# Varying a minibinder against a UspA domain-containing protein

The target is a UspA domain-containing protein from Pseudomonadota.

Target sequence: MYRRILVPTDGSPLSEAAVDAAIDFAQVRGSEIVALGVAVPEPSFQSLEGAMAYDPGLQVDVLLDHAQKHVDAIAARAQKAGLPCTPVTYSALDAAEAIVETARQHHCDLIIMGSHGRRGLSRLLAGSVTQAVLAHAPAPVMVLRPAAHEEGS

Starting binder sequence: MIEEIKNENLKVKAELDEEDKILKIEFELEYKTENGYTPIIIEFYFKYSKDNKEEIEEFLKDFLKVFGKSLSEEDYEEIEDLFETIIDSIN

Predicted complex (target, then binder):
């Protein structure tokens, strides 16, 4: 069921927890990790920490460089755990589409992801990217989210 | 169909959605990472059928082996019983 595990990452704490979980789980059967970093261009300068002023070509290059560093670090961690890892970077306007399409193209049979990306843990509901992935995923999805204080309080 | 375990240290809820054929399982566990999310909720979403239900059960047992290490023997067995119950109900 989980020969190839897709792990999307944006460097957020929750995505890093998802990476940790994916590596721990993949060790059971020696599963391959497909680490996906998506570069999503933003029209707003403030939507990315340390982002340059909007310039489509330059912004994409910076985002892809950051994504590459994230997936390379994941690949190094997977290799130390004895796991095969394929780092993938992808520039797309829609992160959920990139996740779903990468899962299809690489024949991933599990997706492990956080419920929220870089936009914050202050929301206890799944983010828009996660909801879109759940709606269209070609494989089972494991979602990590922070525990709420009390559901229904 | 909903099966649930809830006590001070453990919350597990499994739900079969017969309309969409989705098995949703939610665990609230202590899982310590470098990023400090403890307790954390782990949710699974499987499209289920009678053809894949045994594969799903094996997956869930492997998951529990990795993420259930801090559980008491009693809680571990109770979760395994919940898995068997929910999987056996799949036609």
């Amino acid at each position: 069921m989980y020969r190839r595990i897709l792990v999307p990452t944006d460097g957020s704490p929750l995505s890093e927890a998802a990476v940790d979980a994916a590596i721990d789980f993949a060790q059971v059967r020696g599963s391959e990790i497909v680490a996906l970093g998506v570069a999503v261009p933003e029209p707003s300068f403030q939507s990315l920490e340390g982002a340059m002023a909007y310039d489509p070509g330059l912004q994409v290059d910076v985002l892809l460089d950051h994504a590459q560093k994230h997936v390379d670090a994941i690949a190094a961690r997977a290799q130390k755990a004895g796991l095969p890892c394929t780092p993938v970077t992808y520039s797309a306007l829609d992160a959920a589409e990139a996740i779903v399409e990468t899962a299809r193209q690489h024949h991933c049979d599990l997706i492990i992801m956080g419920s929220h990306g870089r936009r914050g843990l202050s929301r206890l509901l799944a983010g828009s990217v996660t909801q879109a992935v759940l709606a269209h995923a070609p494989a089972p999805v494991m979602v990590l989210r922070p525990a709420a204080h009390e559901e229904g309080s | 169909m909903i099966e649930e375990i809830k006590n001070e240290n453990l919350k597990v809820k499994a739900e079969l959605d017969e309309e969409d054929k989705i098995l949703k399982i939610e665990f609230e566990l202590e899982y310590k990472t470098e990023n400090g999310y403890t307790p954390i909720i782990i949710e699974f979403y499987f499209k289920y059928s009678k053809d894949n239900k045994e594969e799903i059960e094996e997956f869930l047992k492997d998951f529990l082996k990795v993420f259930g290490k801090s559980l008491s023997e009693e809680d571990y067995e109770e979760i395994e019983d919940l898995f068997e119950t929910i999987i056996d109900s799949i036609n």

All structures and binding effects here are computed, and only experiments could confirm them.

## E34H and K61R

E34H and K61R in the binder are together expected to leave affinity intact. Loop residue E34 only grazes the target's D20, whereas histidine hydrogen-bonds to it and rests against E16. Neighboring T33 and N35 lose their contacts, perhaps offsetting that gain, and helix position 61 makes no lasting contact either way. The starting design remains the reference, the best design so far.

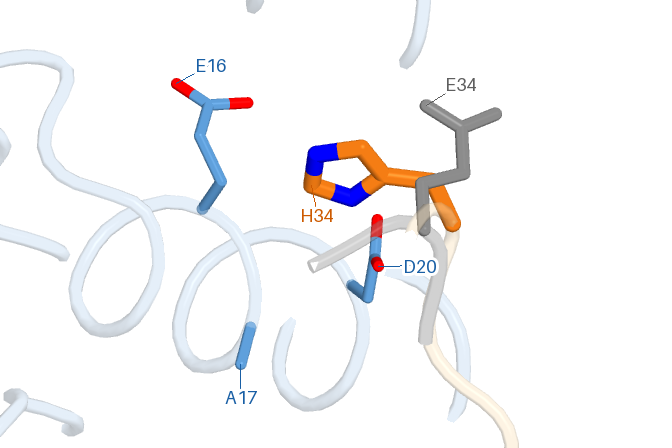
E34H near the target's E16, A17 and D20, with the old side chain gray, the new one orange and target residues blue. Here and below, any dashes link polar atoms that lie close in one sampled model; the description keeps to bonds found in a majority of the models.

## P39D and D62F

As far as predicted binding goes, P39D with D62F is detrimental. On the binder's helix, phenylalanine 62 lies against the target's F25, V28 and R29 but gives up aspartate's salt bridge to R29 and hydrogen bond to Y2. Strand residue D39 gains a backbone hydrogen bond with the target's A147. The lost polar contacts may explain the decline, though either change could be responsible.

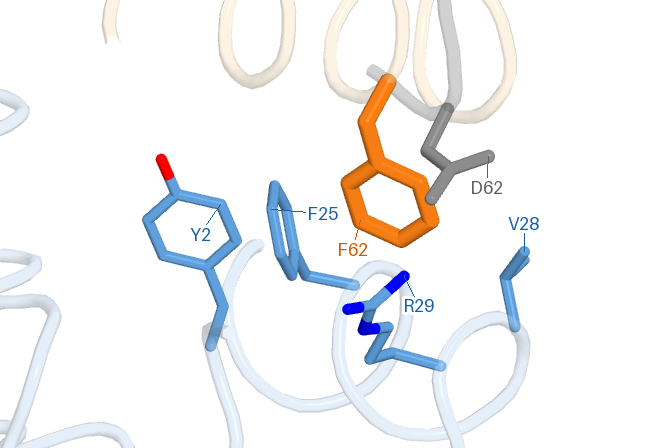
D62F beside the target's Y2, F25, V28 and R29.

## E55D and F63W

With E55D and F63W, the modelled binder may well bind much as before. Both sit in its helix. The shorter D55 no longer reaches the target's M1, while the larger W63 settles against F25 and M142, so loss and gain may cancel.

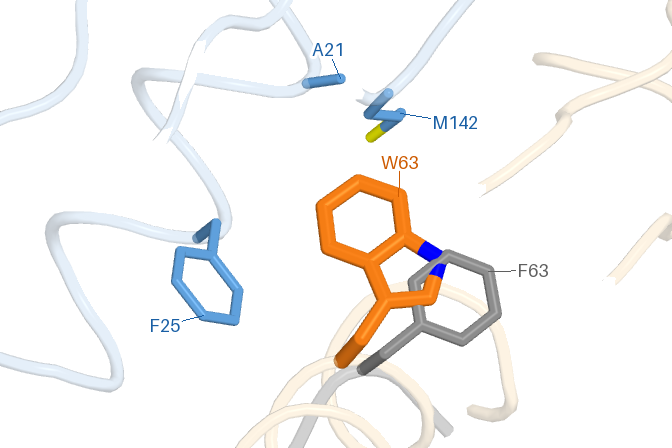
F63W with the target's A21, F25 and M142.

## F46V

Here F46V is examined, and predicted binding is enhanced by it. Either side chain on this binder strand touches the target's P140. Around it, the binder's F44 shifts from the target's M142 to P140, while F59 and F63 close onto M142. The smaller valine may let these aromatic neighbors fit better. This variant becomes the reference.

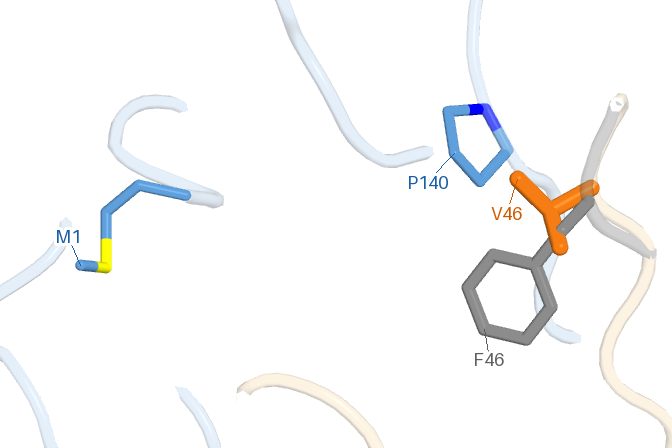
F46V near the target's M1 and P140.

## N35R and Y37M

With N35R and Y37M, computed binding comes out about equal to the reference. In the binder's loop, arginine gives up asparagine's hydrogen bond to the target's D20. On the adjoining strand, methionine loses tyrosine's contact with the target's L14 and A17. These interactions appear dispensable.

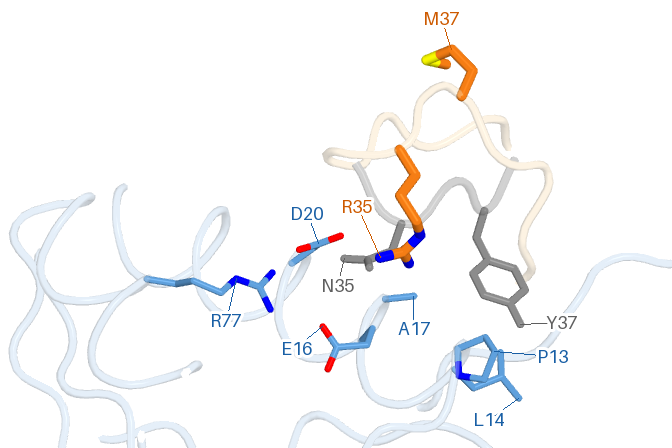
N35R and Y37M with the target's P13, L14, E16, A17, D20 and R77.

## Y31G and D62E

Y31G and D62E in the binder are expected to lower affinity sharply. Strand residue Y31 lies against the target's A21 and hydrogen-bonds to D24 and the backbone of D20 and A21. Glycine does none of this. E62 keeps the salt bridge to the target's R29, though it loses V28, so the missing tyrosine is the likelier cause.

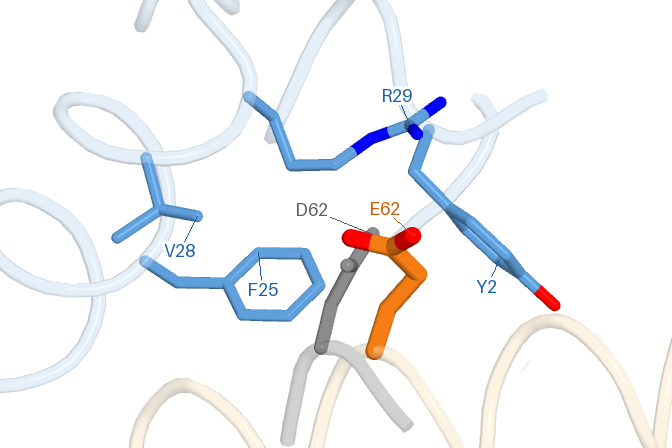
D62E beside the target's Y2, F25, V28 and R29.

## Y31L and F59K

For predicted binding, Y31L with F59K is highly detrimental. Leucine lacks tyrosine's hydroxyl and only brushes the target's A17 and L144. The binder's helix residue F59 nestles among the target's Y2, F25, L110 and M142, of which lysine retains only Y2. A charged side chain suits such a hydrophobic patch poorly, so both changes plausibly contribute.

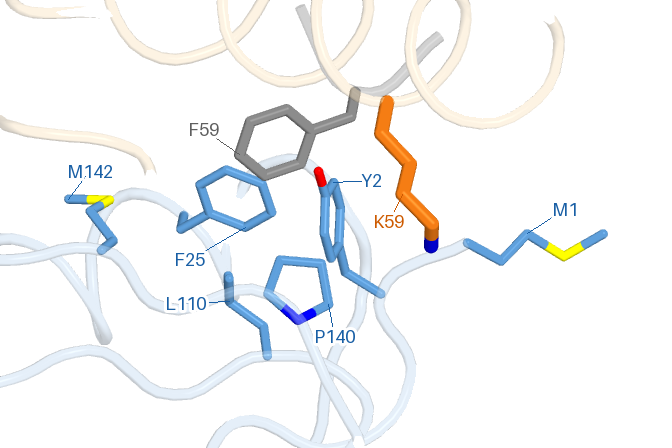
F59K with the target's M1, Y2, F25, L110, P140 and M142.

## Y45L

With Y45L, the binder is predicted to bind less avidly. This strand position keeps its backbone hydrogen bond to the target's V141 and its contact with L134, but loses V143. The binder's E55 also lets go of the target's M1. Tyrosine's broad ring probably covers this surface better than leucine can.

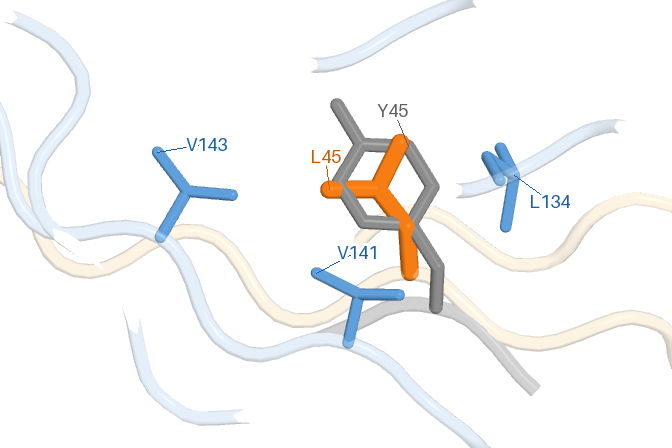
Y45L against the target's L134, V141 and V143.

## E34H

Here E34H is examined alone, and modelled binding is essentially unaffected. The histidine merely skims the target's D20 and R77, engaging little more than glutamate does. The reference still carries only F46V.

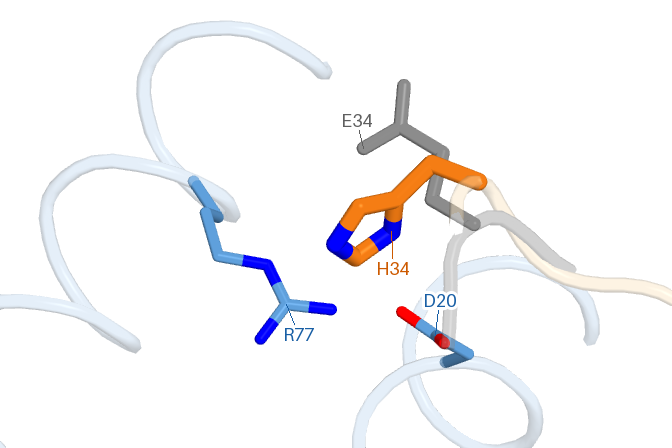
E34H near the target's D20 and R77.

## P39M and I40Y

With P39M and I40Y, predicted binding comes out level with the reference. Unlike proline, methionine has a backbone NH, and its backbone hydrogen-bonds with the target's A147. Next along the binder's strand, tyrosine keeps isoleucine's contact with the target's L144 and adds L14 and A17. The extra contacts bring no evident benefit.

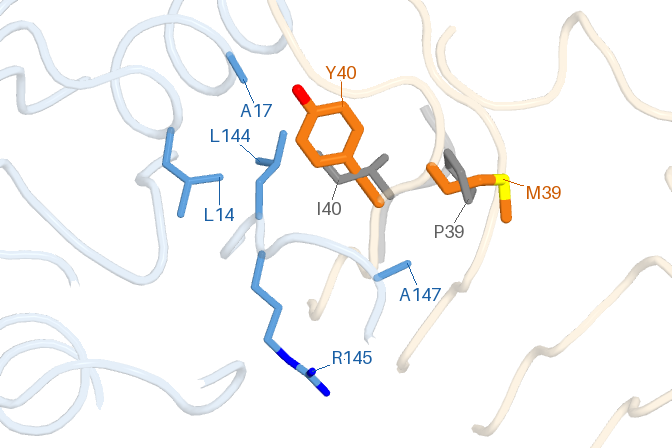
I40Y and P39M with the target's L14, A17, L144, R145 and A147.

## N35G

N35G in the binder is expected to preserve affinity. Glycine drops the loop's hydrogen bond from position 35 to the target's D20, again suggesting that this bond matters little.

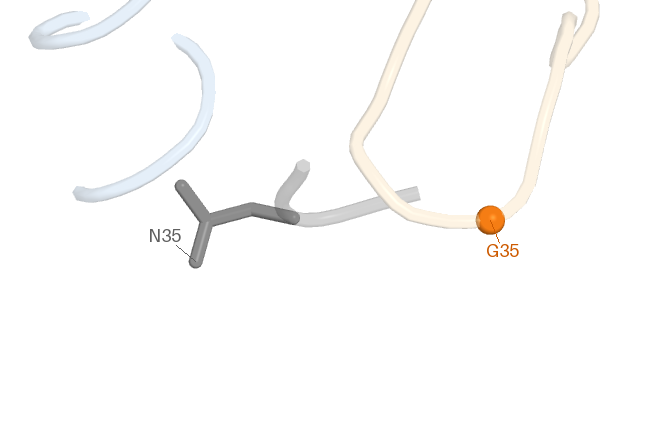
N35G, with the old binder laid onto the new pose and no target residue close enough to draw.

## I41T

As far as computed binding goes, I41T is neutral. Threonine loses contact with the target's A147 but still leans on R145 and keeps the backbone hydrogen bond to it. Both side chains are beta-branched and suit a strand, which may explain the tolerance.

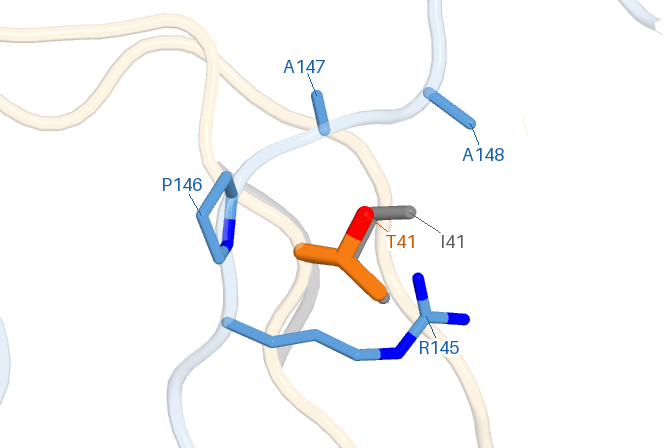
I41T alongside the target's R145, P146, A147 and A148.

## E34H and I42V

With E34H and I42V, the modelled binder may well bind more avidly. H34 now rests against the target's E16 and D20 and hydrogen-bonds to D20 and R77. On the binder's strand, V42 touches the target's L144 as well as M142. The gain comes despite the binder's E26 losing its salt bridge to R145 and Y45 losing V143.

E34H alone is predicted neutral, so valine may improve the fit or help the histidine engage, but I42V is not tested separately. Both changes join F46V in the reference.

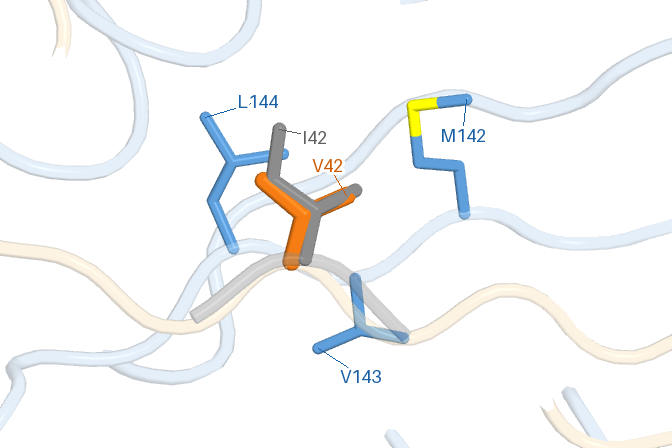
I42V against the target's M142, V143 and L144.

## F44L

Here F44L is examined, and predicted binding is largely untouched by it. On the binder's strand, leucine keeps phenylalanine's contact with the target's M142 but loses P140. A smaller hydrophobic side chain seems sufficient.

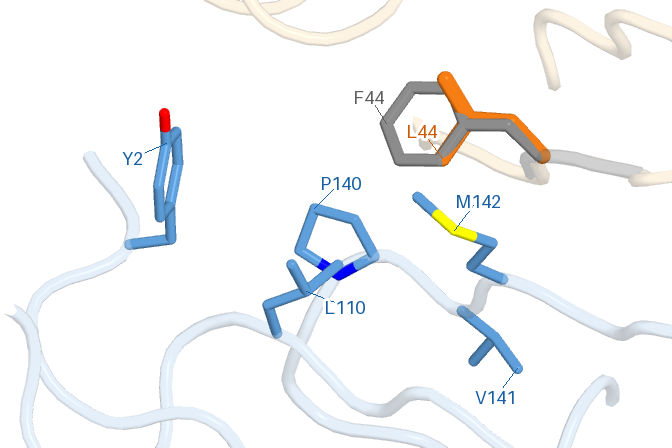
F44L with the target's Y2, L110, P140, V141 and M142.

## I40E and Y45L

With I40E and Y45L, computed binding comes out far weaker than for the reference. Glutamate abandons isoleucine's contact with the target's L144 for A147 and a backbone bond with R145, while the binder's P39 moves onto A17 and L144. A charge at this hydrophobic spot may distort the strand pairing. L45 keeps the same partners as Y45, the target's L134 and V141, but its earlier predicted cost means the blame may be shared.

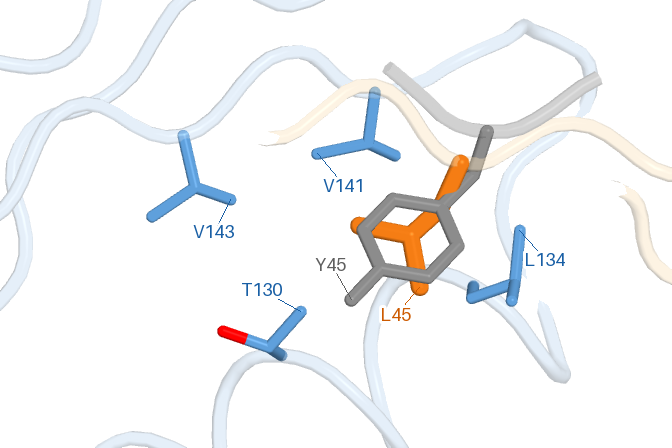
Y45L with the target's T130, L134, V141 and V143.

## K6N

K6N in the binder is expected to leave affinity as it is. Neither side chain at this position on the first strand makes lasting contact with the target.

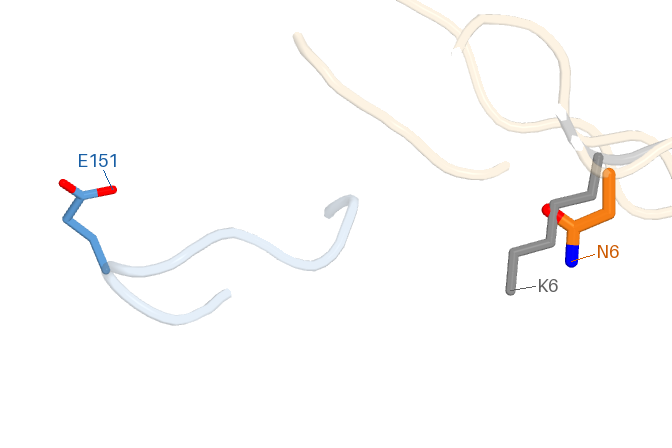
K6N near the target's E151.

## H34R

For predicted binding, H34R is neutral. Arginine keeps a backbone hydrogen bond to the target's D20, but loses histidine's other hydrogen bonds and brings a positive charge near R77. The contacts do not explain why this costs so little.

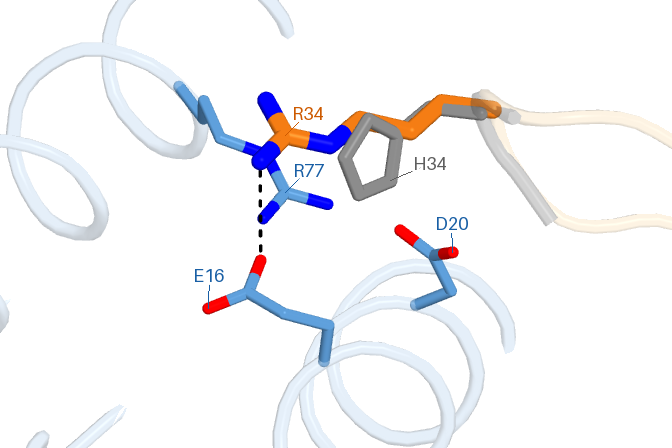
H34R with the target's E16, D20 and R77.

## What the predictions favor

The best design carries E34H, I42V and F46V. It is predicted to bind far better than the starting design, with a confidently modelled interface.

Final binder sequence: MIEEIKNENLKVKAELDEEDKILKIEFELEYKTHNGYTPIIVEFYVKYSKDNKEEIEEFLKDFLKVFGKSLSEEDYEEIEDLFETIIDSIN

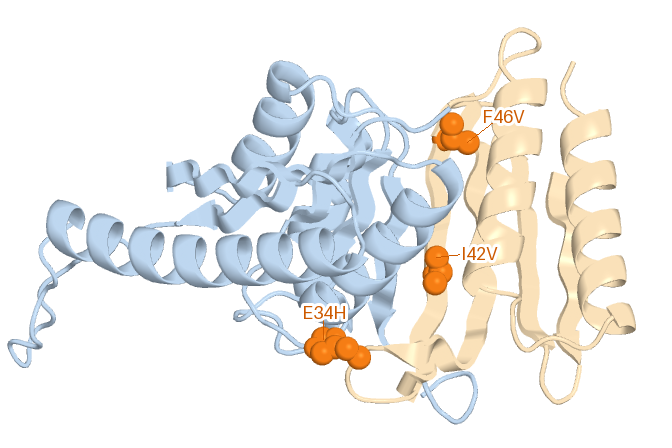
The final complex, with the target pale blue, the binder pale orange and side chains that differ from the start as orange spheres.

The models favor a binder strand, residues 39 to 45, paired backbone to backbone with the target from V141 to A147, with the binder's E43 forming a salt bridge to R145. Along this strand, they favor uncharged, largely hydrophobic side chains at 40 and 44, tyrosine over leucine at 45, and compact valine at 46. Valine at 42 is favored in combination with H34.

On the binder's helix, F59, F63, V66 and F67 cover the target's hydrophobic patch around F25 and M142, and an acidic residue at 62 pairs with R29. The binder's Y31 supplies both a ring and hydrogen bonds to the target's D20 to D24 stretch. Binder positions 6, 35, 37 and 41 look tolerant.

The predictions argue against Y45L and, less certainly because these changes come in pairs, against replacing Y31, putting a charge at 40 or 59, or removing the acid at 62.